# Redesigning a Minibinder for an Hpt Domain-Containing Protein, Change by Change

The target is an Hpt domain-containing protein from a Bdellovibrionales bacterium.

Target sequence: MNFDDMMKELRTEYLDSLPAKLRDLEKSLSQEDVDCLREDFHKLKGTGKTYGFPEISELGEVVERLLIQKPHSYAEVIPNAIGILRDIHRERSASRDFDLSEDGRFRSIRSLNL

Starting binder, 65 residues: SEKEKIKEQKEKLKEIKELIKKLGVKDEKKYLDLANDGIAVDDLEHLEFIYRHLKRFYDKEKAKQ

Structure prediction before any mutation:
Amino acid sequence: MNFDDMMKELRTEYLDSLPAKLRDLEKSLSQEDVDCLREDFHKLKGTGKTYGFPEISELGEVVERLLIQKPHSYAEVIPNAIGILRDIHRERSASRDFDLSEDGRFRSIRSLNL
Amino acid sequence: SEKEKIKEQKEKLKEIKELIKKLGVKDEKKYLDLANDGIAVDDLEHLEFIYRHLKRFYDKEKAKQ
């Protein structure tokens, strides 16, 4: 096994882990646990690009920043972010790219900084 | 606790380093850099992914002996 072969296996496992991460995010949302939500998006920011999903890192960065600066916005932000992550999982599982910049939910999340 | 979380991450990183050494991989630095990213982002799950794949490979190689 070489490094590139390991990274292919890790990429697949990371992608396949997203449904469980989404369930954890939904639980944290229902518990109104904003600190846990922020930590989860911090981890998504730090890991997405490493595993080959730069759109996950970009989403994580924007959401983490909003939860730091405007934590009360979580109830509006997190349902949109979960929907985006679910669609990223679907598209990437089918070997298609995902264009985060053209997603209306992402534009809505970014508008909260304005 | 935060101290227990940091301890678990350091212990997992140590286990990863030991497996990398036992396997004798060619590009050791690339494996170590990947593991250190997990420490940098405070993500034990990242370290567990790496450990699990290396452990599986090690067990397969040991079973051939």
């Amino acid at each position: 096994m070489n490094f590139d072969d390991m990274m292919k296996e890790l990429r697949t496992e990371y992608l396949d882990s997203l449904p469980a991460k989404l369930r954890d995010l939904e639980k944290s949302l229902s518990q109104e646990d904003v600190d846990c939500l922020r930590e989860d998006f911090h981890k998504l920011k730090g890991t997405g690009k490493t595993y080959g999903f730069p759109e996950i890192s970009e989403l994580g960065e924007v959401v983490e920043r909003l939860l730091i600066q405007k934590p009360h916005s979580y109830a509006e932000v997190i349902p949109n972010a979960i929907g985006i992550l679910r669609d990223i999982h679907r598209e990437r599982s089918a070997s298609r790219d995902f264009d985060l910049s053209e997603d209306g939910r992402f534009r809505s999340i970014r508008s909260l900084n304005l | 606790s935060e101290k227990e979380k940091i301890k678990e991450q350091k212990e997992k990183l140590k286990e990863i380093k030991e497996l990398i050494k036992k396997l004798g991989v060619k590009d050791e630095k690339k494996y170590l850099d990947l593991a250190n990213d997990g420490i940098a982002v405070d993500d034990l799950e990242h370290l567990e992914f790496i450990y699990r794949h290396l452990k599986r490979f090690y067990d397969k190689e040991k079973a051939k002996q």

The structures and the changes in binding described here are all computed; none has been measured.

## Y31A

The first mutant changes one residue of the starting design, which serves as the template. Binder Y31 lies in helix 2. Its side chain hydrogen-bonds to the backbone of target F3, and its ring packs against target F3 and M6. Alanine replaces it.

Predicted affinity is much lower, and the template stays as it was. The mutant has no reliably predicted placement on the target, so no new contacts can be described. A likely reason is that alanine keeps neither the ring nor the hydroxyl, and so can replace neither kind of contact.

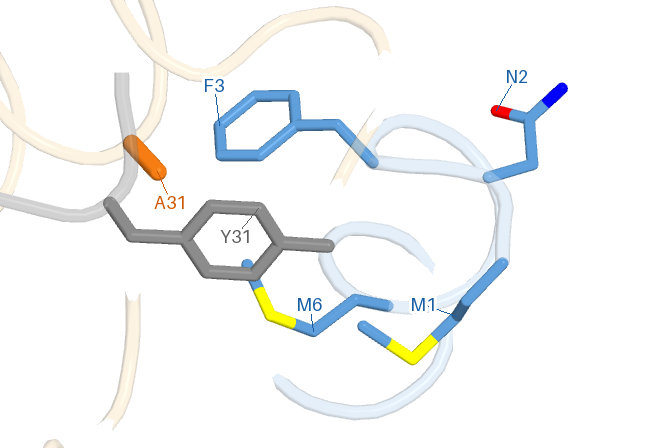
Y31A in close-up, with the old side chain in gray, the new one in orange and target residues M1, N2, F3 and M6 in blue. In every panel, a dashed line is a polar contact in that particular model; the description keeps to bonds found in a majority of the models.

## L34Q, H46M and F49I

Three changes come together. Binder L34, in helix 2, packs on target F3 and M7. Binder H46, in helix 3, packs on target Y51 and hydrogen-bonds to it. Binder F49, also in helix 3, packs on target E13, Y14 and Y51. They become glutamine, methionine and isoleucine.

This mutant is a much poorer predicted binder, and the template is kept. Again the predicted complex is too uncertain for contacts to be read. L34Q puts a polar group where a greasy one met F3 and M7, which probably hurts, but the three changes cannot be separated.

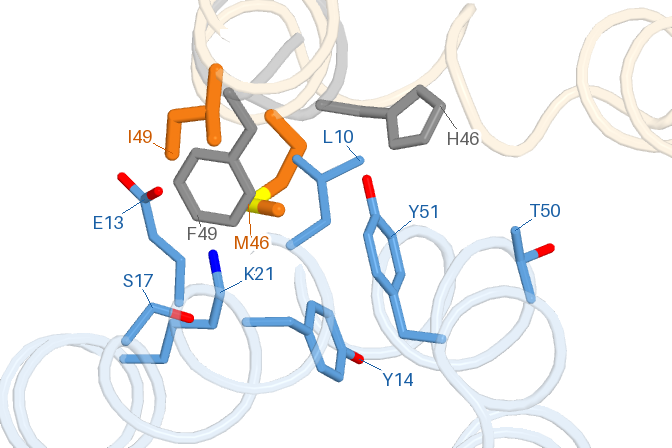
F49I and H46M beside target residues L10, E13, Y14, S17, K21, T50 and Y51.

## L54Y

Binder L54 sits in helix 3 and packs on target M6. This mutant replaces it with tyrosine, which is larger, aromatic and carries a hydroxyl.

Predicted affinity is higher, so Y54 is carried forward in the template. The new side chain still packs on M6. Elsewhere, binder D27 now hydrogen-bonds to the backbone of target F3 and packs on it, and L34 reaches target Y51. In exchange, Y31 loses its hydrogen bond to F3, and two salt bridges disappear: E45 with target K21, and R52 with target E13. The contacts point both ways and do not settle why the mutant gains.

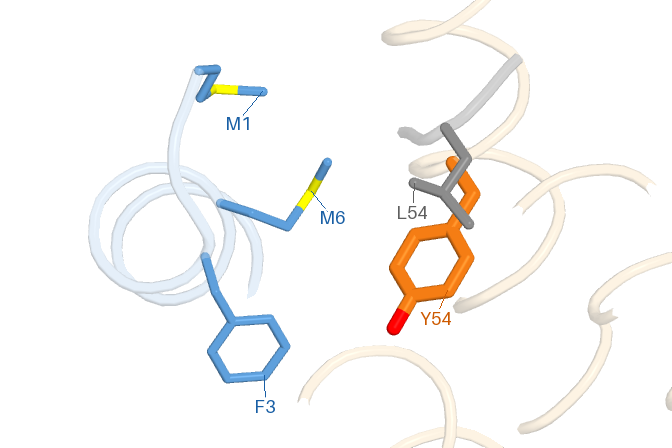
L54Y beside target residues M1, F3 and M6.

## D43S, I50V and R56E

Binder D43, in the loop before helix 3, packs on target K43. In helix 3, I50 makes only marginal contact with target Y51, while R56 forms a salt bridge with target E13. The mutant places serine at 43, valine at 50 and glutamate at 56.

The result is a much poorer predicted binder, and none of the three changes is kept. No dependable arrangement of the complex emerges. R56E is the most suspect on chemical grounds, since it replaces an attraction to E13 with a negative charge facing a negative charge. That remains an inference, because the changes arrive together.

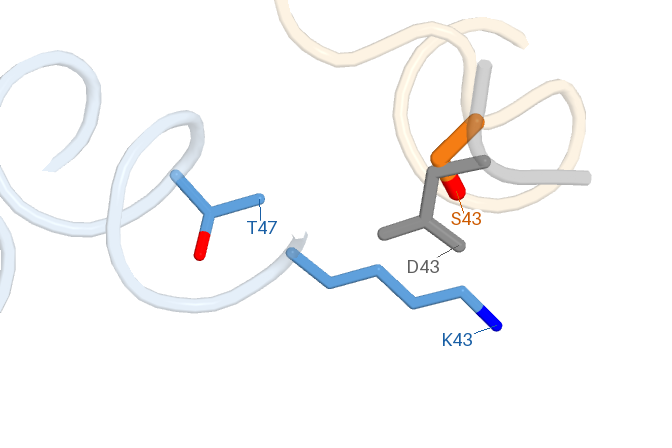
D43S beside target residues K43 and T47.

## D42N, Y54R and F57Y

Binder D42, in the loop, grazes target K43. Y54 packs on target M6, and F57, one helical turn further along helix 3, packs on target M1 and M6. They become asparagine, arginine and tyrosine.

Predicted affinity falls a long way, and the template is unchanged. The new side chains cannot be placed with confidence. Setting a charged arginine against uncharged M6 is one plausible cost, though this mutant does not isolate it.

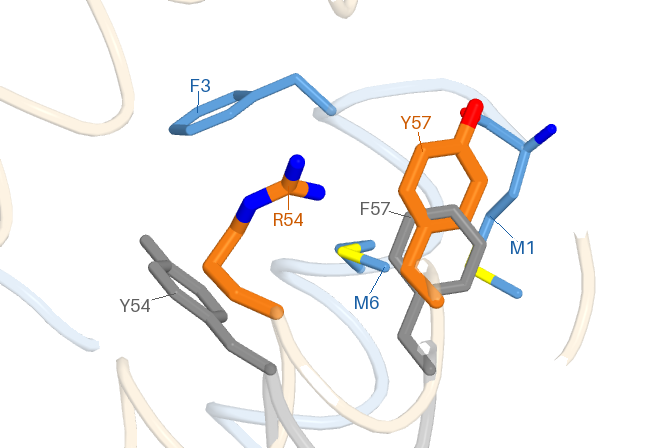
F57Y and Y54R beside target residues M1, F3 and M6.

## K30Y, I50L and H53F

Binder K30, in helix 2, packs on target F3. I50 has its slight contact with target Y51. H53, in helix 3, packs on target L10 and E13 and hydrogen-bonds to E13. The mutant carries tyrosine, leucine and phenylalanine at these positions.

It is a much poorer predicted binder, and the template stands. Its contacts cannot be assigned reliably. Phenylalanine has no polar group in its side chain, so H53F presumably gives up the hydrogen bond to E13; how much K30Y and I50L contribute is unknown.

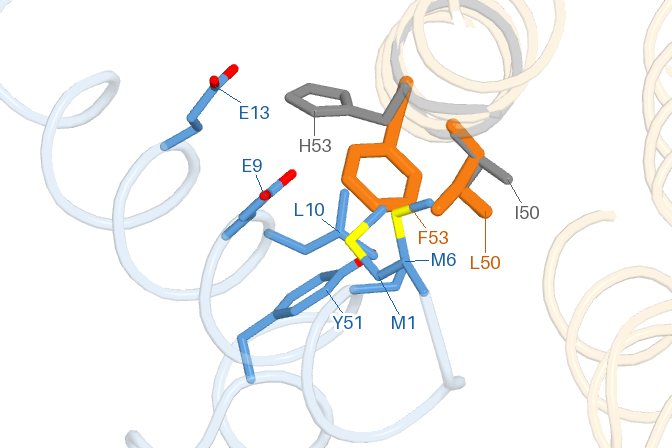
H53F and I50L, laid onto the earlier design's pose, beside target residues M1, M6, E9, L10, E13 and Y51.

## L34I

Position 34 is now changed alone. In the template, binder L34 packs on target F3 and Y51. Isoleucine has the same atoms as leucine but branches closer to the backbone.

Even so, predicted affinity is much lower, and leucine stays. I34 still packs on F3 but touches target M7 instead of Y51, and D27 loses both its hydrogen bond and its packing at F3. The different branching may fit less well here, though the contacts alone hardly account for so large a drop.

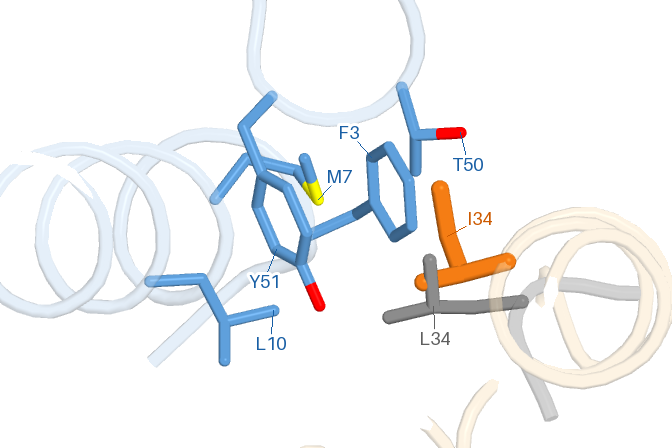
L34I beside target residues F3, M7, L10, T50 and Y51.

## K30M

Binder K30 packs on target F3 through its long side chain. Methionine is also long and flexible, but it has no charge.

This mutant is a much poorer predicted binder, and K30 is retained. The binder shifts on the target and M30 loses steady contact with it. L23 and V25 now pack on F3, while D27 leaves it, and Y31 trades target M6 for M7. Losing the charge may matter, but the contacts do not show how; what they show is a different arrangement around F3.

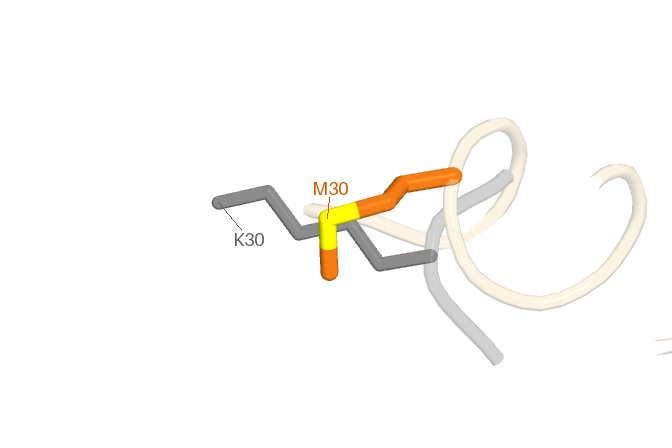
K30M, with the old binder laid onto the new pose and no target residue close enough to be drawn.

## F49Y, I50V and R56K

Binder F49 packs on target L10, E13, Y14 and Y51. I50 touches Y51 only slightly, and R56 forms a salt bridge with target E13. All three changes are conservative: tyrosine adds a hydroxyl, valine is a little smaller, and lysine keeps the positive charge.

Predicted affinity is lower, though the fall is less severe than a large one, and the template does not change. Y49 gains a hydrogen bond to E13 but no longer packs on Y14. V50 behaves much like I50. K56 has no steady contact, so the salt bridge is gone, and both D27 and L34 lose their contacts with F3. The missing salt bridge is a reasonable suspect, but not an isolated one.

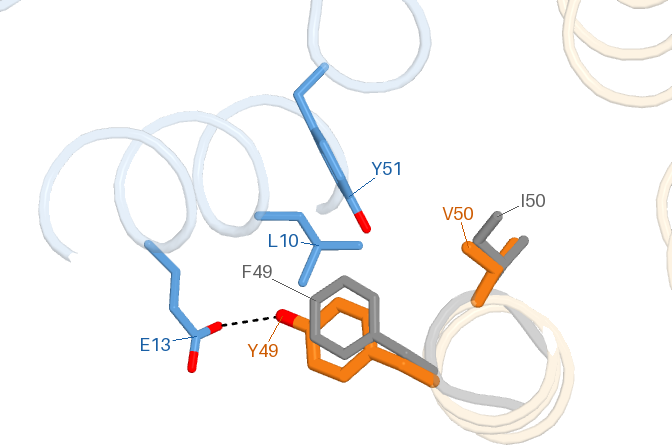
F49Y and I50V, with the old binder laid onto the new pose, beside target residues L10, E13 and Y51.

## L34F, D37E and H46P

Binder L34 packs on target F3 and Y51. D37, near the end of helix 2, grazes target T50. H46 packs on target T47 and Y51 and hydrogen-bonds to Y51. They become phenylalanine, glutamate and proline.

The mutant is a much poorer predicted binder, and the template is kept. Yet F34 spreads over F3, M7, L10, T50 and Y51, and E37 hydrogen-bonds to T50. P46 still packs on Y51 but cannot replace histidine's side-chain hydrogen bond, which D43 now makes instead. The whole binder shifts, and D27 leaves F3. Broader contact evidently does not guarantee a better prediction, and the contacts do not explain this one.

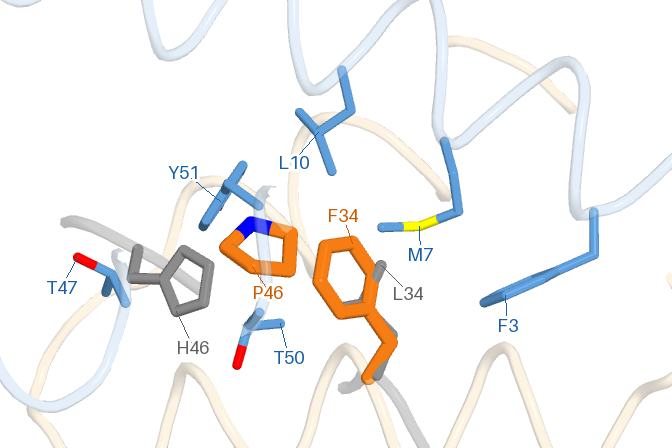
L34F and H46P beside target residues F3, M7, L10, T47, T50 and Y51.

## L34S, D42E and H46N

The same template contacts are at stake at two positions: binder L34 on target F3 and Y51, and H46 on target T47 and Y51, with its hydrogen bond to Y51. D42 again makes slight contact with target K43. Serine, glutamate and asparagine take their places.

Predicted affinity is much lower, and all three changes are dropped. No trustworthy set of contacts is available. Serine is small and polar, so it probably cannot cover F3 as leucine does, but the fall belongs to the three changes jointly.

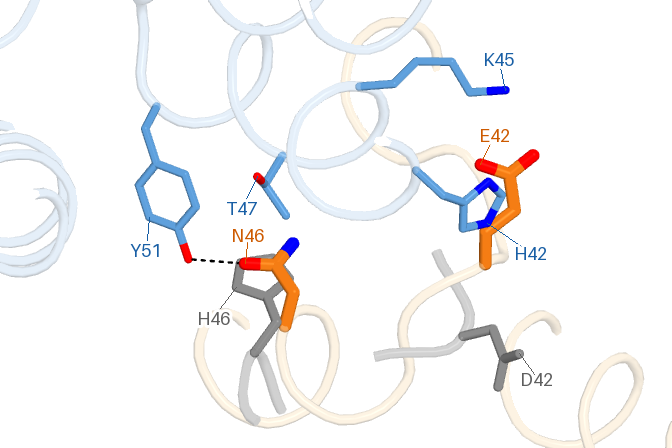
H46N and D42E beside target residues H42, K45, T47 and Y51.

## I16L, D37K and F49R

Binder I16, in helix 1, has no steady contact with the target. D37 grazes target T50. F49 packs on target L10, E13, Y14 and Y51. The mutant has leucine at 16, and it puts positive charges at 37 and 49.

It is a much better predicted binder, and all three changes enter the template. R49 still packs on L10, E13 and Y51 and adds a salt bridge with E13, although its charge also lies close to that of target K21. K37 packs on T50; L16 touches nothing on the target. Elsewhere, E2 pairs with target K43, E45 with K21, and Y31 regains its hydrogen bond to the F3 backbone, while D27 leaves F3 and L34 leaves Y51. The opposite charges of R49 and E13 offer a likely reason, but the gain belongs to the set.

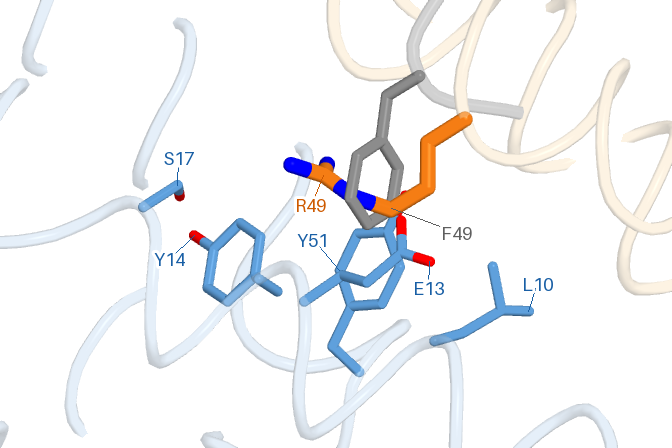
F49R beside target residues L10, E13, Y14, S17 and Y51.

## R52K, Y54L and F57L

Three helix 3 residues of the new template change. Binder R52 forms a salt bridge with target E13, while Y54 and F57 both pack on target M6. Lysine replaces the arginine, and leucine replaces each aromatic residue.

Predicted affinity is much lower, and the template keeps R52, Y54 and F57. K52 only grazes E13, L54 still packs on M6, and L57 slips to a faint contact with target M1. E2 also loses its salt bridge with K43. The weakened charge pairing at E13 is a plausible contributor, but it cannot be singled out.

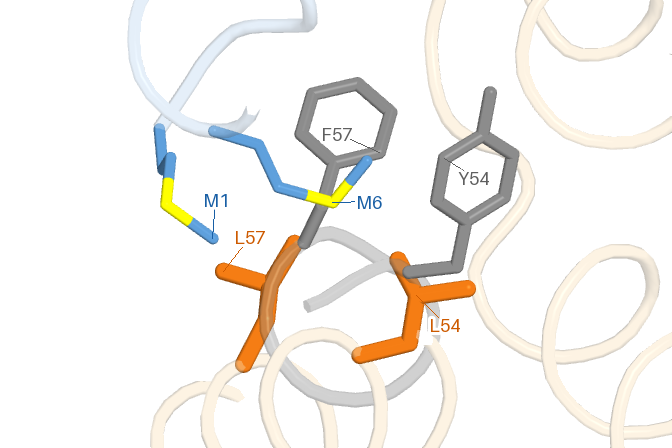
Y54L and F57L beside target residues M1 and M6.

## Y54L

One of those changes is now made alone. Binder Y54 packs on target M6, and leucine, the residue of the starting design, returns in its place.

The mutant is a much poorer predicted binder, so Y54 remains. L54 itself packs well enough, on target M1 and M6. The losses lie elsewhere: E2 no longer pairs with K43, and H46 no longer packs on T47. Those losses may explain part of the fall. This change is enough by itself to lower the prediction greatly in this template, though that does not clear R52K or F57L.

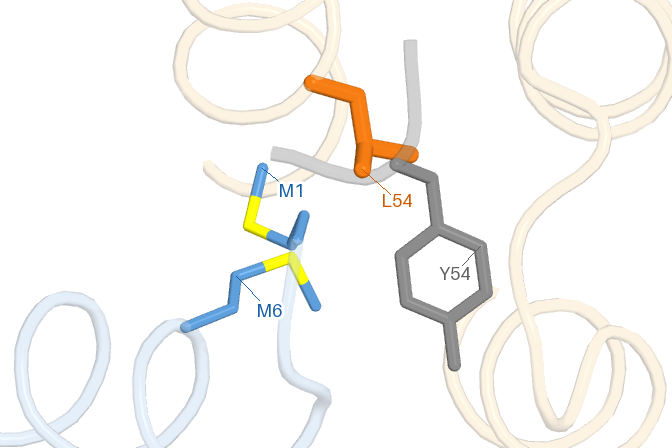
Y54L beside target residues M1 and M6.

## K60E

Binder K60, towards the end of helix 3, has no steady contact with the target. Glutamate reverses its charge.

Predicted affinity is essentially unchanged, and the template keeps K60. E60 only skims target M1, which is uncharged, so it is reasonable that the sign of the charge matters little.

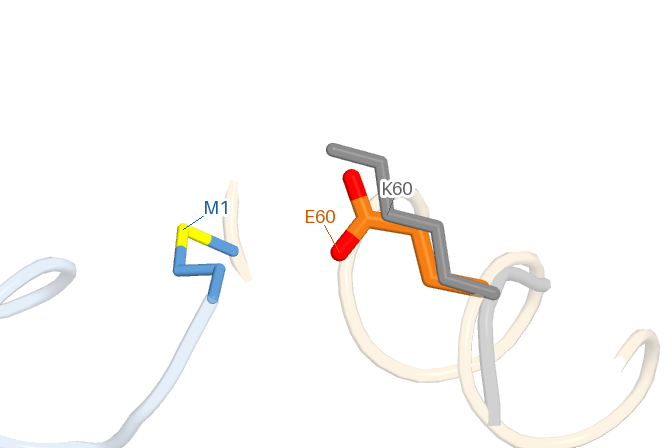
K60E beside target residue M1.

## Q9L, Y54L and K60E

Two changes already seen alone are joined by a third. Binder Q9, in helix 1, and K60 have no steady contact with the target; Y54 packs on target M6. They become leucine, leucine and glutamate.

This is a better predicted binder, and all three changes are carried forward. L54 keeps its packing on M6, E60 skims M1, and L9 does not touch the target. L34 now also packs on target L10 and H46 on T50, while H53 loses a hydrogen bond to target E9. Since Y54L alone is costly and K60E alone is neutral, the gain must depend on Q9L or on the combination. The contacts do not say which.

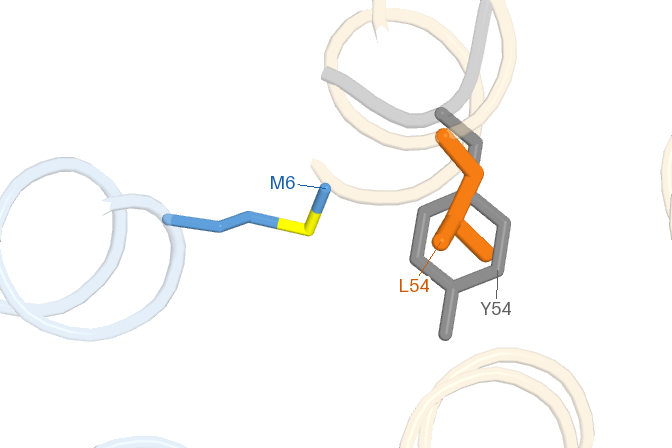
Y54L beside target residue M6.

## L54R

Binder L54 packs on target M6. Arginine replaces it, bringing length and a positive charge.

Predicted affinity is much lower, and leucine stays. R54 still packs on M6, so contact is not what is missing. More likely, a charge is poorly suited to an uncharged neighbor that offers it no partner.

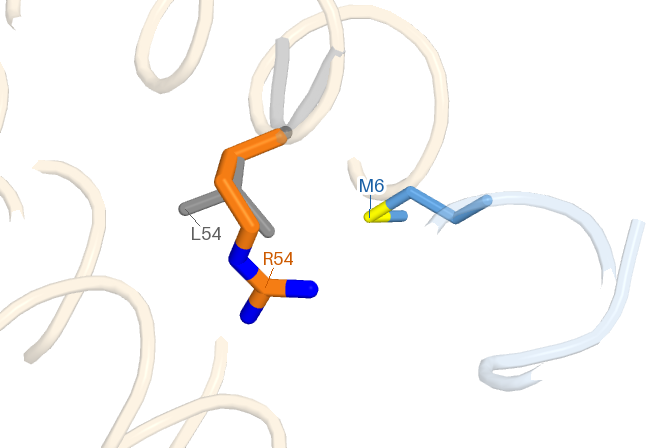
L54R beside target residue M6.

## The final design

The best design overall is the Q9L, Y54L and K60E mutant. Compared with the start, it carries Q9L, I16L, D37K, F49R and K60E, with leucine back at position 54. It is a much better predicted binder than the starting design.

Final binder: SEKEKIKELKEKLKELKELIKKLGVKDEKKYLDLANKGIAVDDLEHLERIYRHLKRFYDEEKAKQ

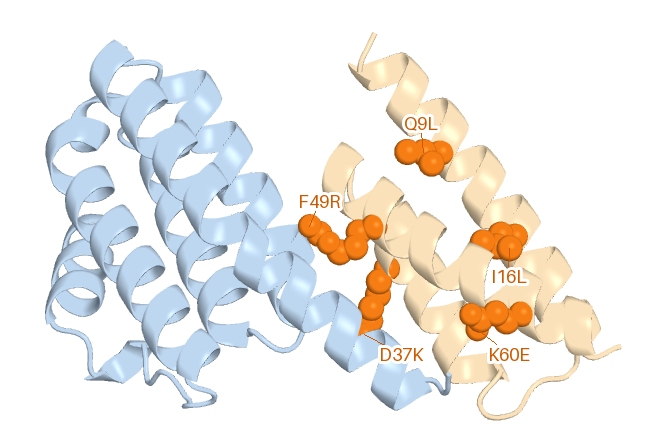
The whole final complex, with the target in pale blue, the binder in pale orange and the side chains that differ from the start as orange spheres.

## What this target wants from a binder

The predictions favor a greasy contact flanked by matched charges. At the target's F3, M6 and M7, binder Y31 and L34 are the clearest requirements. Y31 needs its ring and hydroxyl, as alanine fails alone. L34 should stay leucine: isoleucine fails alone, and glutamine, phenylalanine and serine fail in company. K30 is worth keeping beside F3, since methionine fails alone.

Position 54, over M6, accepts leucine or tyrosine, but which is better depends on the rest of the binder. Arginine is to be avoided there. F57 also packs on M6, and both mutants that change it do worse, though never in isolation.

Around the target's acidic E13, the predictions favor positive or hydrogen-bonding side chains: R49, R52 and H53, with R56 pairing with nearby E9 in the final design. Arginine at 49 arrives in a successful set, so its own share is unproven. Swapping R52 or R56 for lysine accompanies losses, as does glutamate at 56. Near the basic K21 and K43, acidic E45, E2 and D43 are the natural partners.

H46 suits Y51 by packing and hydrogen bonding; methionine, proline and asparagine all appear in poorer mutants, always with other changes. Position 60 tolerates either charge. Finally, the predictions favor judging a change in its full context: more contact does not ensure a better binder, and a change that fails alone can belong to a set that succeeds.